Interviewer: The binder covers a patch of helix, strand and loop on PduH, a protein from Mycobacteriales.

The target sequence is MLVLSCAGGRVEDEVLAGIEEEGVPSIVERPRTQADAMELAQTAAGRSSLSVGVGIDAHGRVSVQQDKLPAPLSELASDGPAEPVIARILGHNAARIVVGIPLRTERLS

The starting nanobody is QLQLVESGGGLVQPGGSLRLSCEASGFTVSTYTMGWYRQAPGKQRELVAFITRGGVIGYADSVKGRFTISRDNAKNTVYLQMNSLRPEDTAIYYCAKFKGLGFYGYGGSADYWGKGTPVTVSS

Modelled complex:
């Protein structure tokens, strides 16, 4: 699974931790061009043999995309810059789409 | 020392089948995510299948329904059953071992991989 991330930091670390906790193989790359999280995720999904990609933009927004099928928007993207707990859940859900198991929908309340 | 030895590759006609084997030594396959990569001439290496230590399995879209990964813990061996083979499946196939830290993937997500076993699908 490919993660296109504009910069290292807390959001990226939490996304990668979520993916690692599911055990799904992943690679992080720095994008060559500025793009929003959804565009980055779409590019990553198209380049990945697993057909799932994650985008992390310069503003800390996170998006998860699948090349062939749309996924539920509330479970696949942050609403603005991602809080660390949301970034972690999105990492889990990116991996869970690859392996076809139920997504986490947990929120703090 | 840690080693991964792939076998089972060869020449096969389109629509044929092959079973690849990956015998591991120096570690226990059931305690890591294990996977199969392939690399065709002039192309980047791609992950085609993986099995997590919890037994969760994933496939590349290009091989779903045709390839099956499995694990035999008693033999410390991982298999890739390849059915309905196509010319585009022609590549060198590599068995790989993953670890959590390797998932931050700086040019490759595997800790170790074997020498590879060549597969040619041609009429």
């Amino acid at each position: 699974m490919l993660v296109l991330s504009c910069a290292g930091g807390r959001v990226e670390d939490e996304v990668l931790a979520g993916i690692e906790e599911e055990g799904v193989p992943s690679i992080v790359e720095r994008p060559r061009t500025q793009a929003d999280a959804m565009e980055l995720a779409q590019t990553a999904a198209g380049r990945s043999s697993l057909s799932v990609g994650v985008g992390i933009d310069a503003h800390g927004r996170v998006s998860v995309q699948q090349d062939k099928l749309p996924a539920p928007l509330s479970e696949l993207a942050s609403d603005g810059p991602a809080e660390p707990v949301i970034a972690r859940i999105l990492g889990h859900n990116a991996a869970r789409i690859v392996v076809g198991i139920p997504l986490r929908t947990e929120r703090l309340s | 020392q840690l080693q991964l030895v792939e076998s089972g590759g060869g020449l096969v006609q389109p629509g044929g089948s092959l079973r690849l084997s990956c015998e591991a030594s120096g570690f226990t396959v059931s305690t890591y995510t294990m996977g199969w990569y392939r690399q065709a001439p002039g192309k980047q290496r791609e992950l085609v299948a993986f099995i997590t230590r919890g037994g969760v399995i994933g496939y590349a879209d290009s091989v779903k329904g045709r390839f099956t990964i499995s694990r035999d813990n008693a033999k410390n061996t991982v298999y890739l059953q390849m059915n309905s083979l196509r010319p585009e499946d022609t590549a060198i196939y590599y068995c790989a071992k993953f670890k959590g830290l390797g998932f931050y993937g700086y040019g490759g997500s595997a800790d170790y991989w074997g020498k590879g076993t060549p597969v040619t699908v041609s009429s």

How do they meet?

Designer: Numbering each chain sequentially, binder F50 in CDR2 sits against the hydrophobic target residues V24, P25, L50, V98 and V99. The framework meets the target loop around S49, while CDR3 reaches target L16, E20 and P25. Structures and outcomes alike are computed, not measured, with each effect taken from comparing predicted interfaces.

Interviewer: What happens with F50->W plus S109->Y in CDR3?

Designer: The pair scores below the start. Binder F50 had its hydrophobic patch and S109 grazed target S26 and I27, but the variant has no reliable placement. This step cannot separate the two replacements.

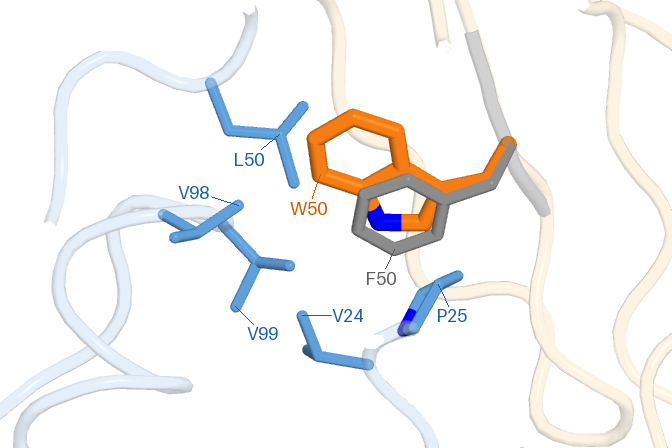
F50->W is overlaid on the earlier pose by target V24, P25, L50, V98 and V99, with the old side chain gray, the new orange and the target blue. Here and below, any dashes link polar atoms that lie close in one sampled model; some don't hold up in repeat predictions, and the text doesn't count them.

Interviewer: And F50->Y?

Designer: It is predicted to bind worse than the start, and its pose is uncertain. Tyrosine adds only a hydroxyl, which may be costly to bury among nonpolar side chains.

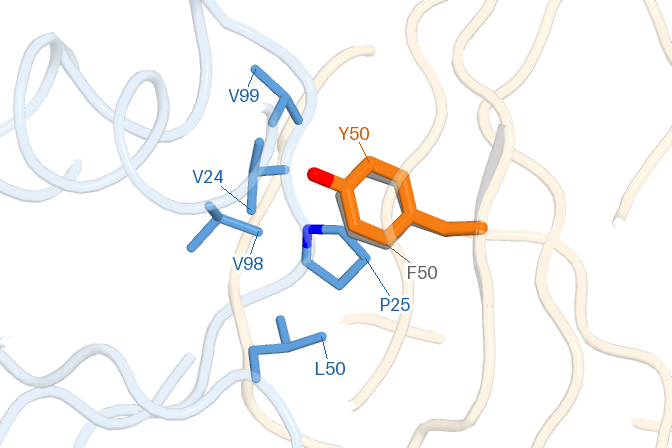
F50->Y is overlaid on the earlier pose by target V24, P25, L50, V98 and V99.

Interviewer: What about G105->P in CDR3?

Designer: That scores below the start. The glycine has no stable target contact, and the variant cannot be placed confidently. Proline may restrict a backbone shape the loop needs.

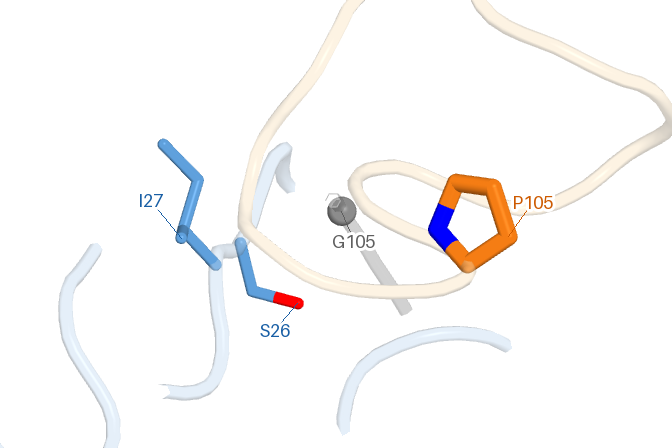
G105->P appears on the earlier pose beside target S26 and I27.

Interviewer: And G105->N?

Designer: It scores about level, so the start remains the current lead. Asparagine rests against target E20 without evident gain, showing that this position can accept a side chain.

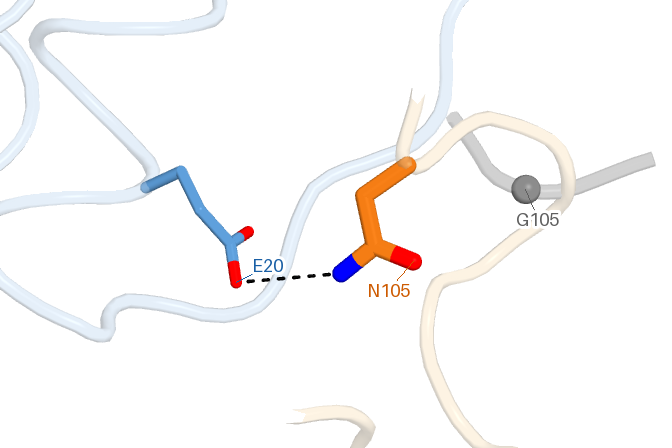
G105->N appears in the new pose beside target E20.

Interviewer: What does F50->W do alone?

Designer: It is predicted to diminish binding, even without S109->Y. No dependable pose emerges; the larger ring may fit poorly where phenylalanine meets the hydrophobic patch.

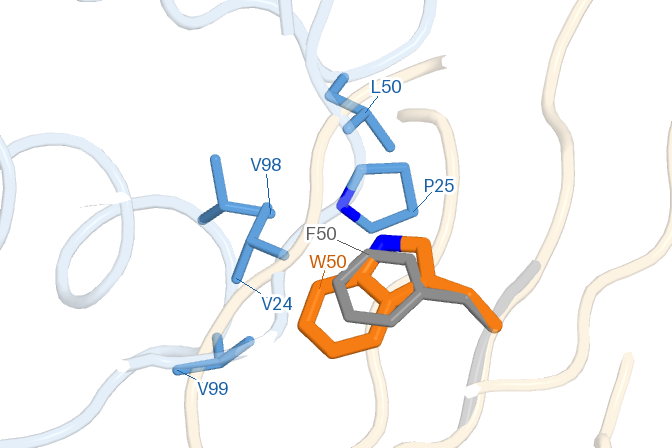
F50->W is laid onto the earlier pose among target V24, P25, L50, V98 and V99.

Interviewer: How does G108->S in CDR3 fare?

Designer: It scores above the start and becomes the current lead. Glycine had no consistent contact, whereas serine brushes target S26. So light a touch explains little, though serine may also steady the loop beside that strand.

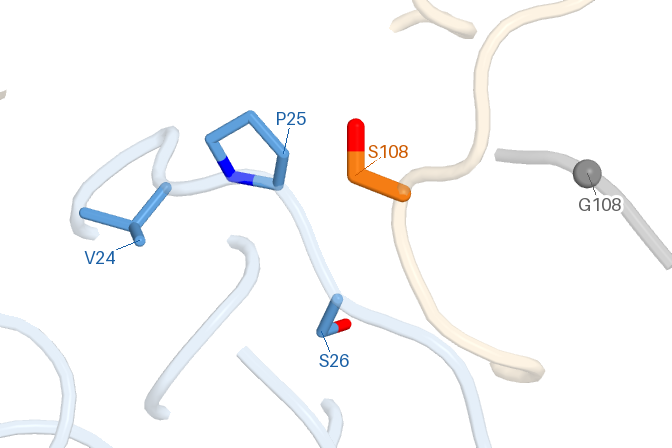
G108->S appears in the new pose near target V24, P25 and S26.

Interviewer: What about V56->S in CDR2 with F103->S in CDR3?

Designer: Together they are predicted to boost binding greatly, and both carry forward. Binder position 56 lies against target V99 before and after. Binder F103 only skimmed target E20 in the preceding lead, while S103 makes a backbone hydrogen bond to it. A small polar residue may suit that acidic neighbor, but neither replacement can take sole credit.

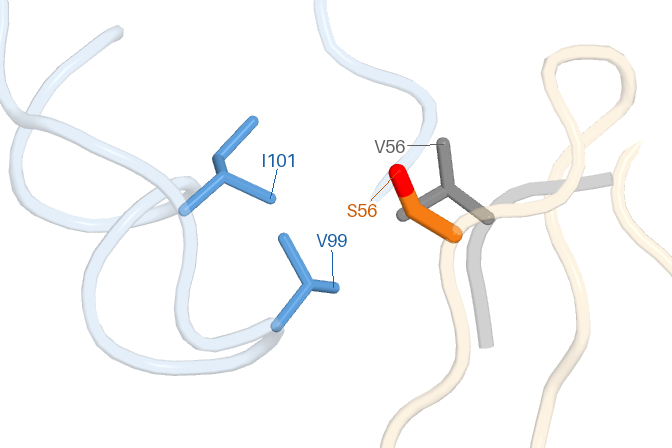
V56->S is shown with target V99 and I101.

Interviewer: And Y104->S in CDR3?

Designer: The result is essentially unchanged, and the current lead stays. Tyrosine lies against D13 and A17 on the target helix; serine gives up those contacts, suggesting they contribute little.

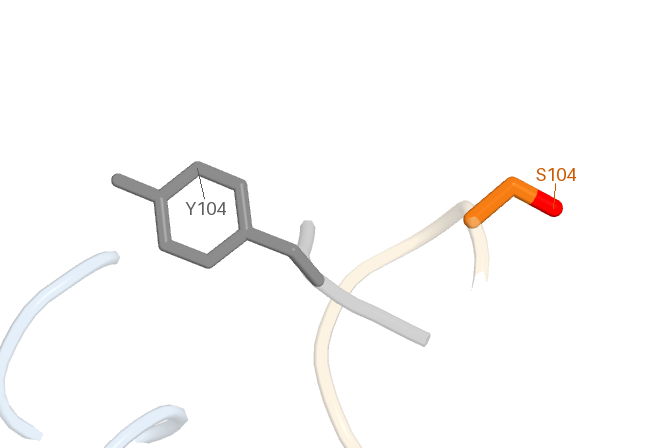
Y104->S appears in the new pose, with no target residue close enough to draw.

Interviewer: What does F50->I do?

Designer: It scores far below the current lead, with no trustworthy pose. Isoleucine is hydrophobic too, so the patch around target V24 and P25 probably favors phenylalanine's flat shape as well.

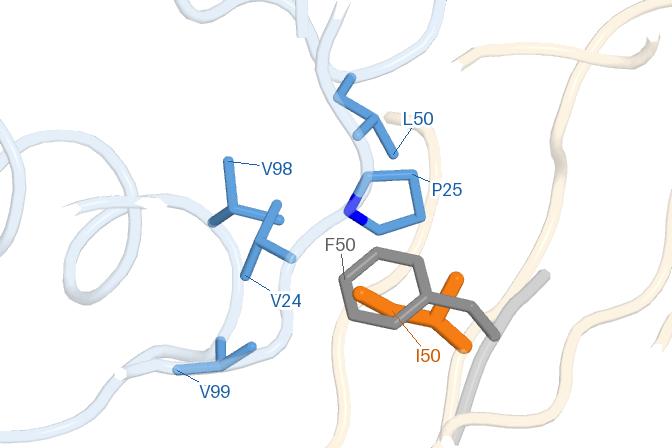
F50->I is shown among target V24, P25, L50, V98 and V99.

Interviewer: And Y106->D in CDR3?

Designer: Predicted binding is much worse. Tyrosine only grazed target V28, and the variant's placement is unresolved, so contacts don't explain the size of the drop. A negative charge may be unwelcome near acidic target residues such as E29.

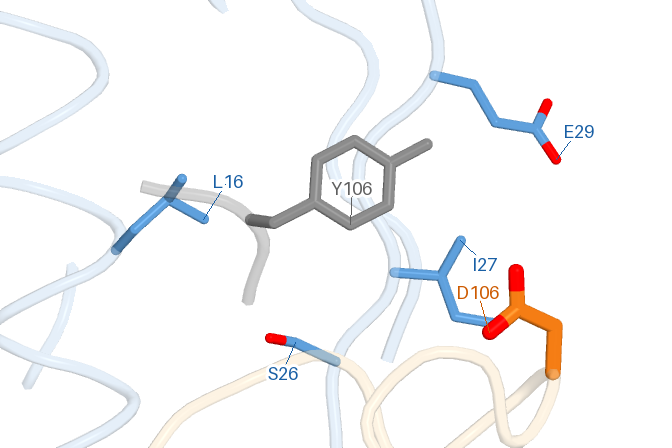
Y106->D is overlaid on the earlier pose near target L16, S26, I27 and E29.

Interviewer: How about Y59->F in CDR2?

Designer: It roughly ties with the current lead and is not kept. Either ring lightly touches target S49 and L50, so the hydroxyl seems dispensable.

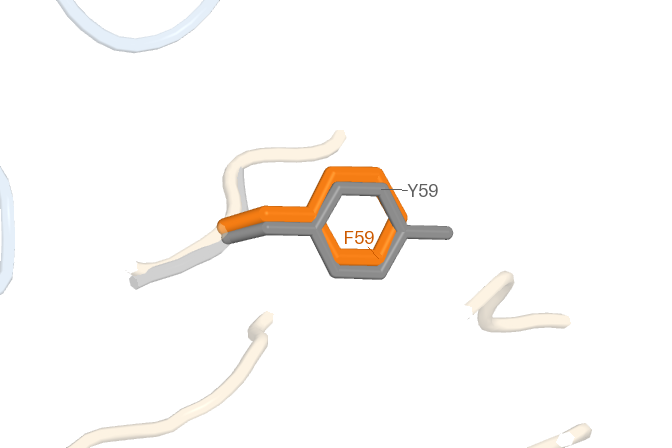
Y59->F is shown with no target residue near enough to draw.

Interviewer: What follows from S103->P?

Designer: This step is predicted to diminish binding. Binder positions 103 and 102 both lose backbone hydrogen bonds to target E20, and binder Y104 leaves target A17. Proline lacks an amide hydrogen to donate and may also bend the loop away.

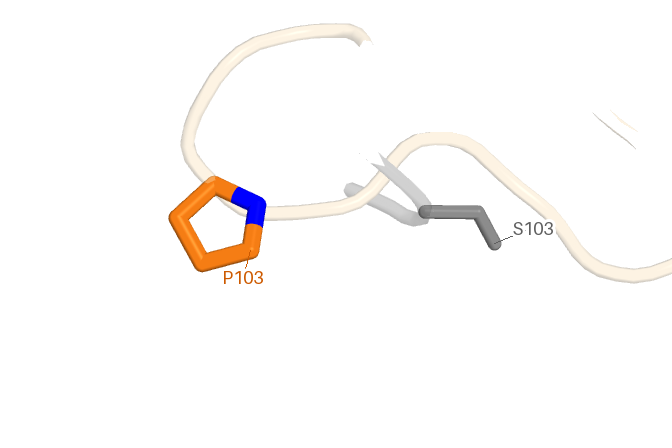
S103->P appears in the new pose, with no target residue within drawing range.

Interviewer: And T33->N in CDR1 with S108->G?

Designer: That variant scores far below the current lead. Binder T33 hydrogen-bonded to the backbone of target G23 and leaned on P25; asparagine merely rests against G23. Binder S108, which in the current lead hydrogen-bonds with target S26, gives way to a glycine that skims V24, P25 and S26. Either loss could matter.

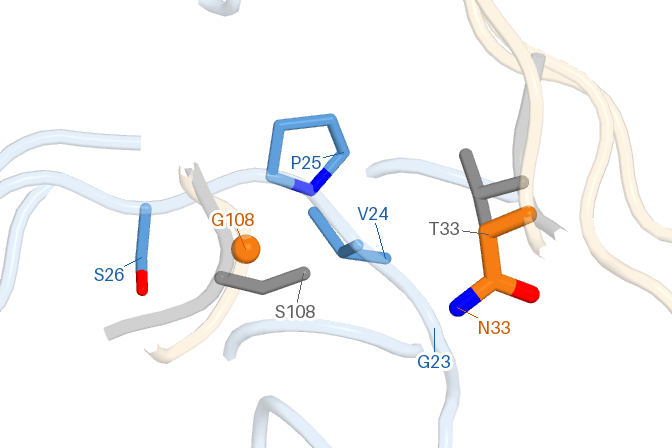
S108->G and T33->N are shown with target G23, V24, P25 and S26.

Interviewer: What does F50->Y do in the current lead?

Designer: It is predicted to bind far worse. Phenylalanine's hydrophobic contacts give way to an uncertain pose, again consistent with a patch that disfavors the hydroxyl.

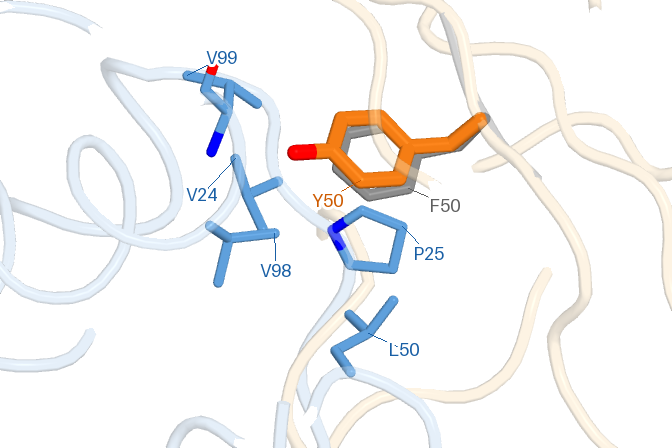
F50->Y is laid onto the earlier pose among target V24, P25, L50, V98 and V99.

Interviewer: And Y104->A?

Designer: It scores about the same, so tyrosine stays. Like serine, alanine drops the contacts with target D13 and A17 at no apparent cost.

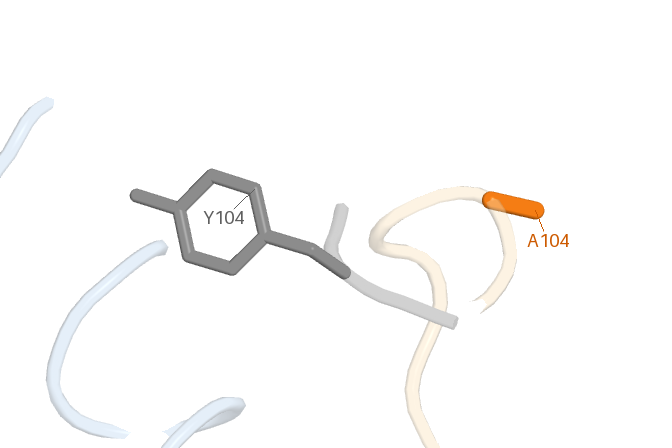
Y104->A appears in the new pose, with no target residue close enough to include.

Interviewer: What about F98->H in CDR3?

Designer: It is predicted to bind better and becomes the current lead. Both rings sit against target P25, but contacts shift elsewhere. Binder T33 gains packing against target G23, and binder Y106 against V28 and E29. Binder E46 leaves target S49, and binder S108 loses its hydrogen bonds with S26. The smaller, more polar ring may let the loops settle more favorably.

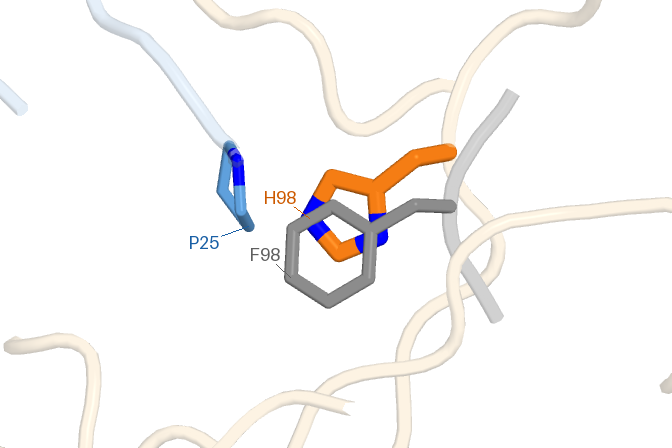
F98->H is shown beside target P25.

Interviewer: And H98->R with Y104->F?

Designer: The pair scores far below the current lead. Arginine still meets target P25, while phenylalanine keeps target L16 but loses D13 and A17. Also gone are backbone hydrogen bonds from binder G102 to target E20 and binder S109 to target S26, and binder Y106's contact with E29. Since position 104 tolerates other replacements, the long, charged arginine is the likelier cause, though this step doesn't isolate it.

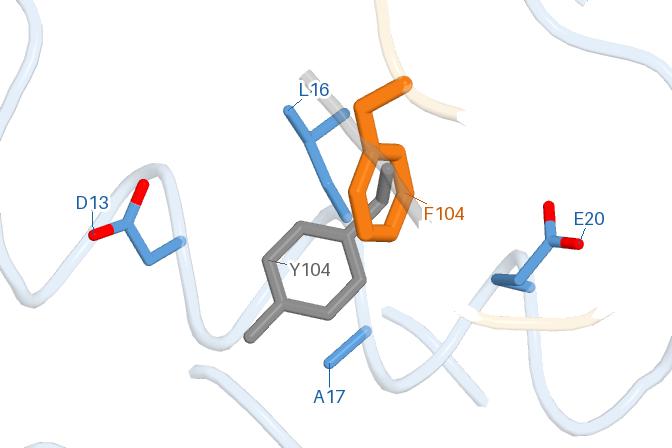
Y104->F is shown with target D13, L16, A17 and E20.

Interviewer: Which design ranks highest overall?

Designer: The one carrying V56->S, F98->H, F103->S and G108->S. It scores far above the start, with a confidently predicted interface.

Its sequence is QLQLVESGGGLVQPGGSLRLSCEASGFTVSTYTMGWYRQAPGKQRELVAFITRGGSIGYADSVKGRFTISRDNAKNTVYLQMNSLRPEDTAIYYCAKHKGLGSYGYGSSADYWGKGTPVTVSS

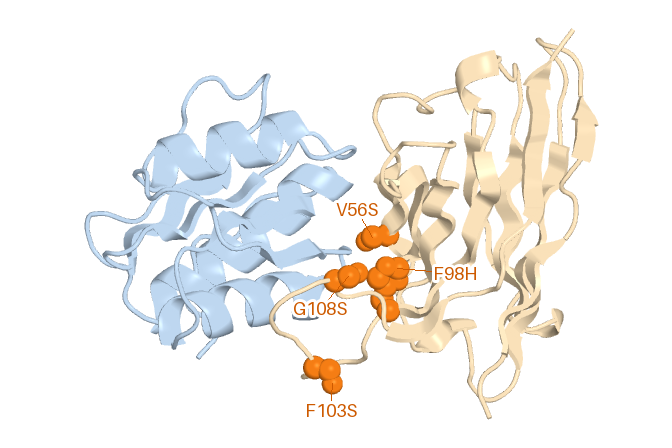
The whole final complex shows the target in pale blue, the binder in pale orange and side chains differing from the start as orange spheres.

Interviewer: What does this target want from a binder?

Designer: The predictions favor phenylalanine at binder position 50, against target V24, P25, L50, V98 and V99. Around it, binder T33 hydrogen-bonds to target G23, binder L47 and D61 hold the target's S49 loop, and histidine is preferred at binder position 98, beside P25.

They also favor a CDR3 that offers its backbone: binder L101 and G102 bond to target E20, which also forms a salt bridge with binder R53, while binder G107 and S109 pair with the target strand at V28 and S26. In the binder, serine is favored at 108 and jointly at 56 and 103, with tyrosine at 106 lying along target V28 to R30. Binder position 104 tolerates small side chains, and 59 can lose its hydroxyl.

The predictions argue against tryptophan, tyrosine or isoleucine at binder position 50, proline at 103 or 105, aspartate at 106, and the pairs T33->N with S108->G and H98->R with Y104->F.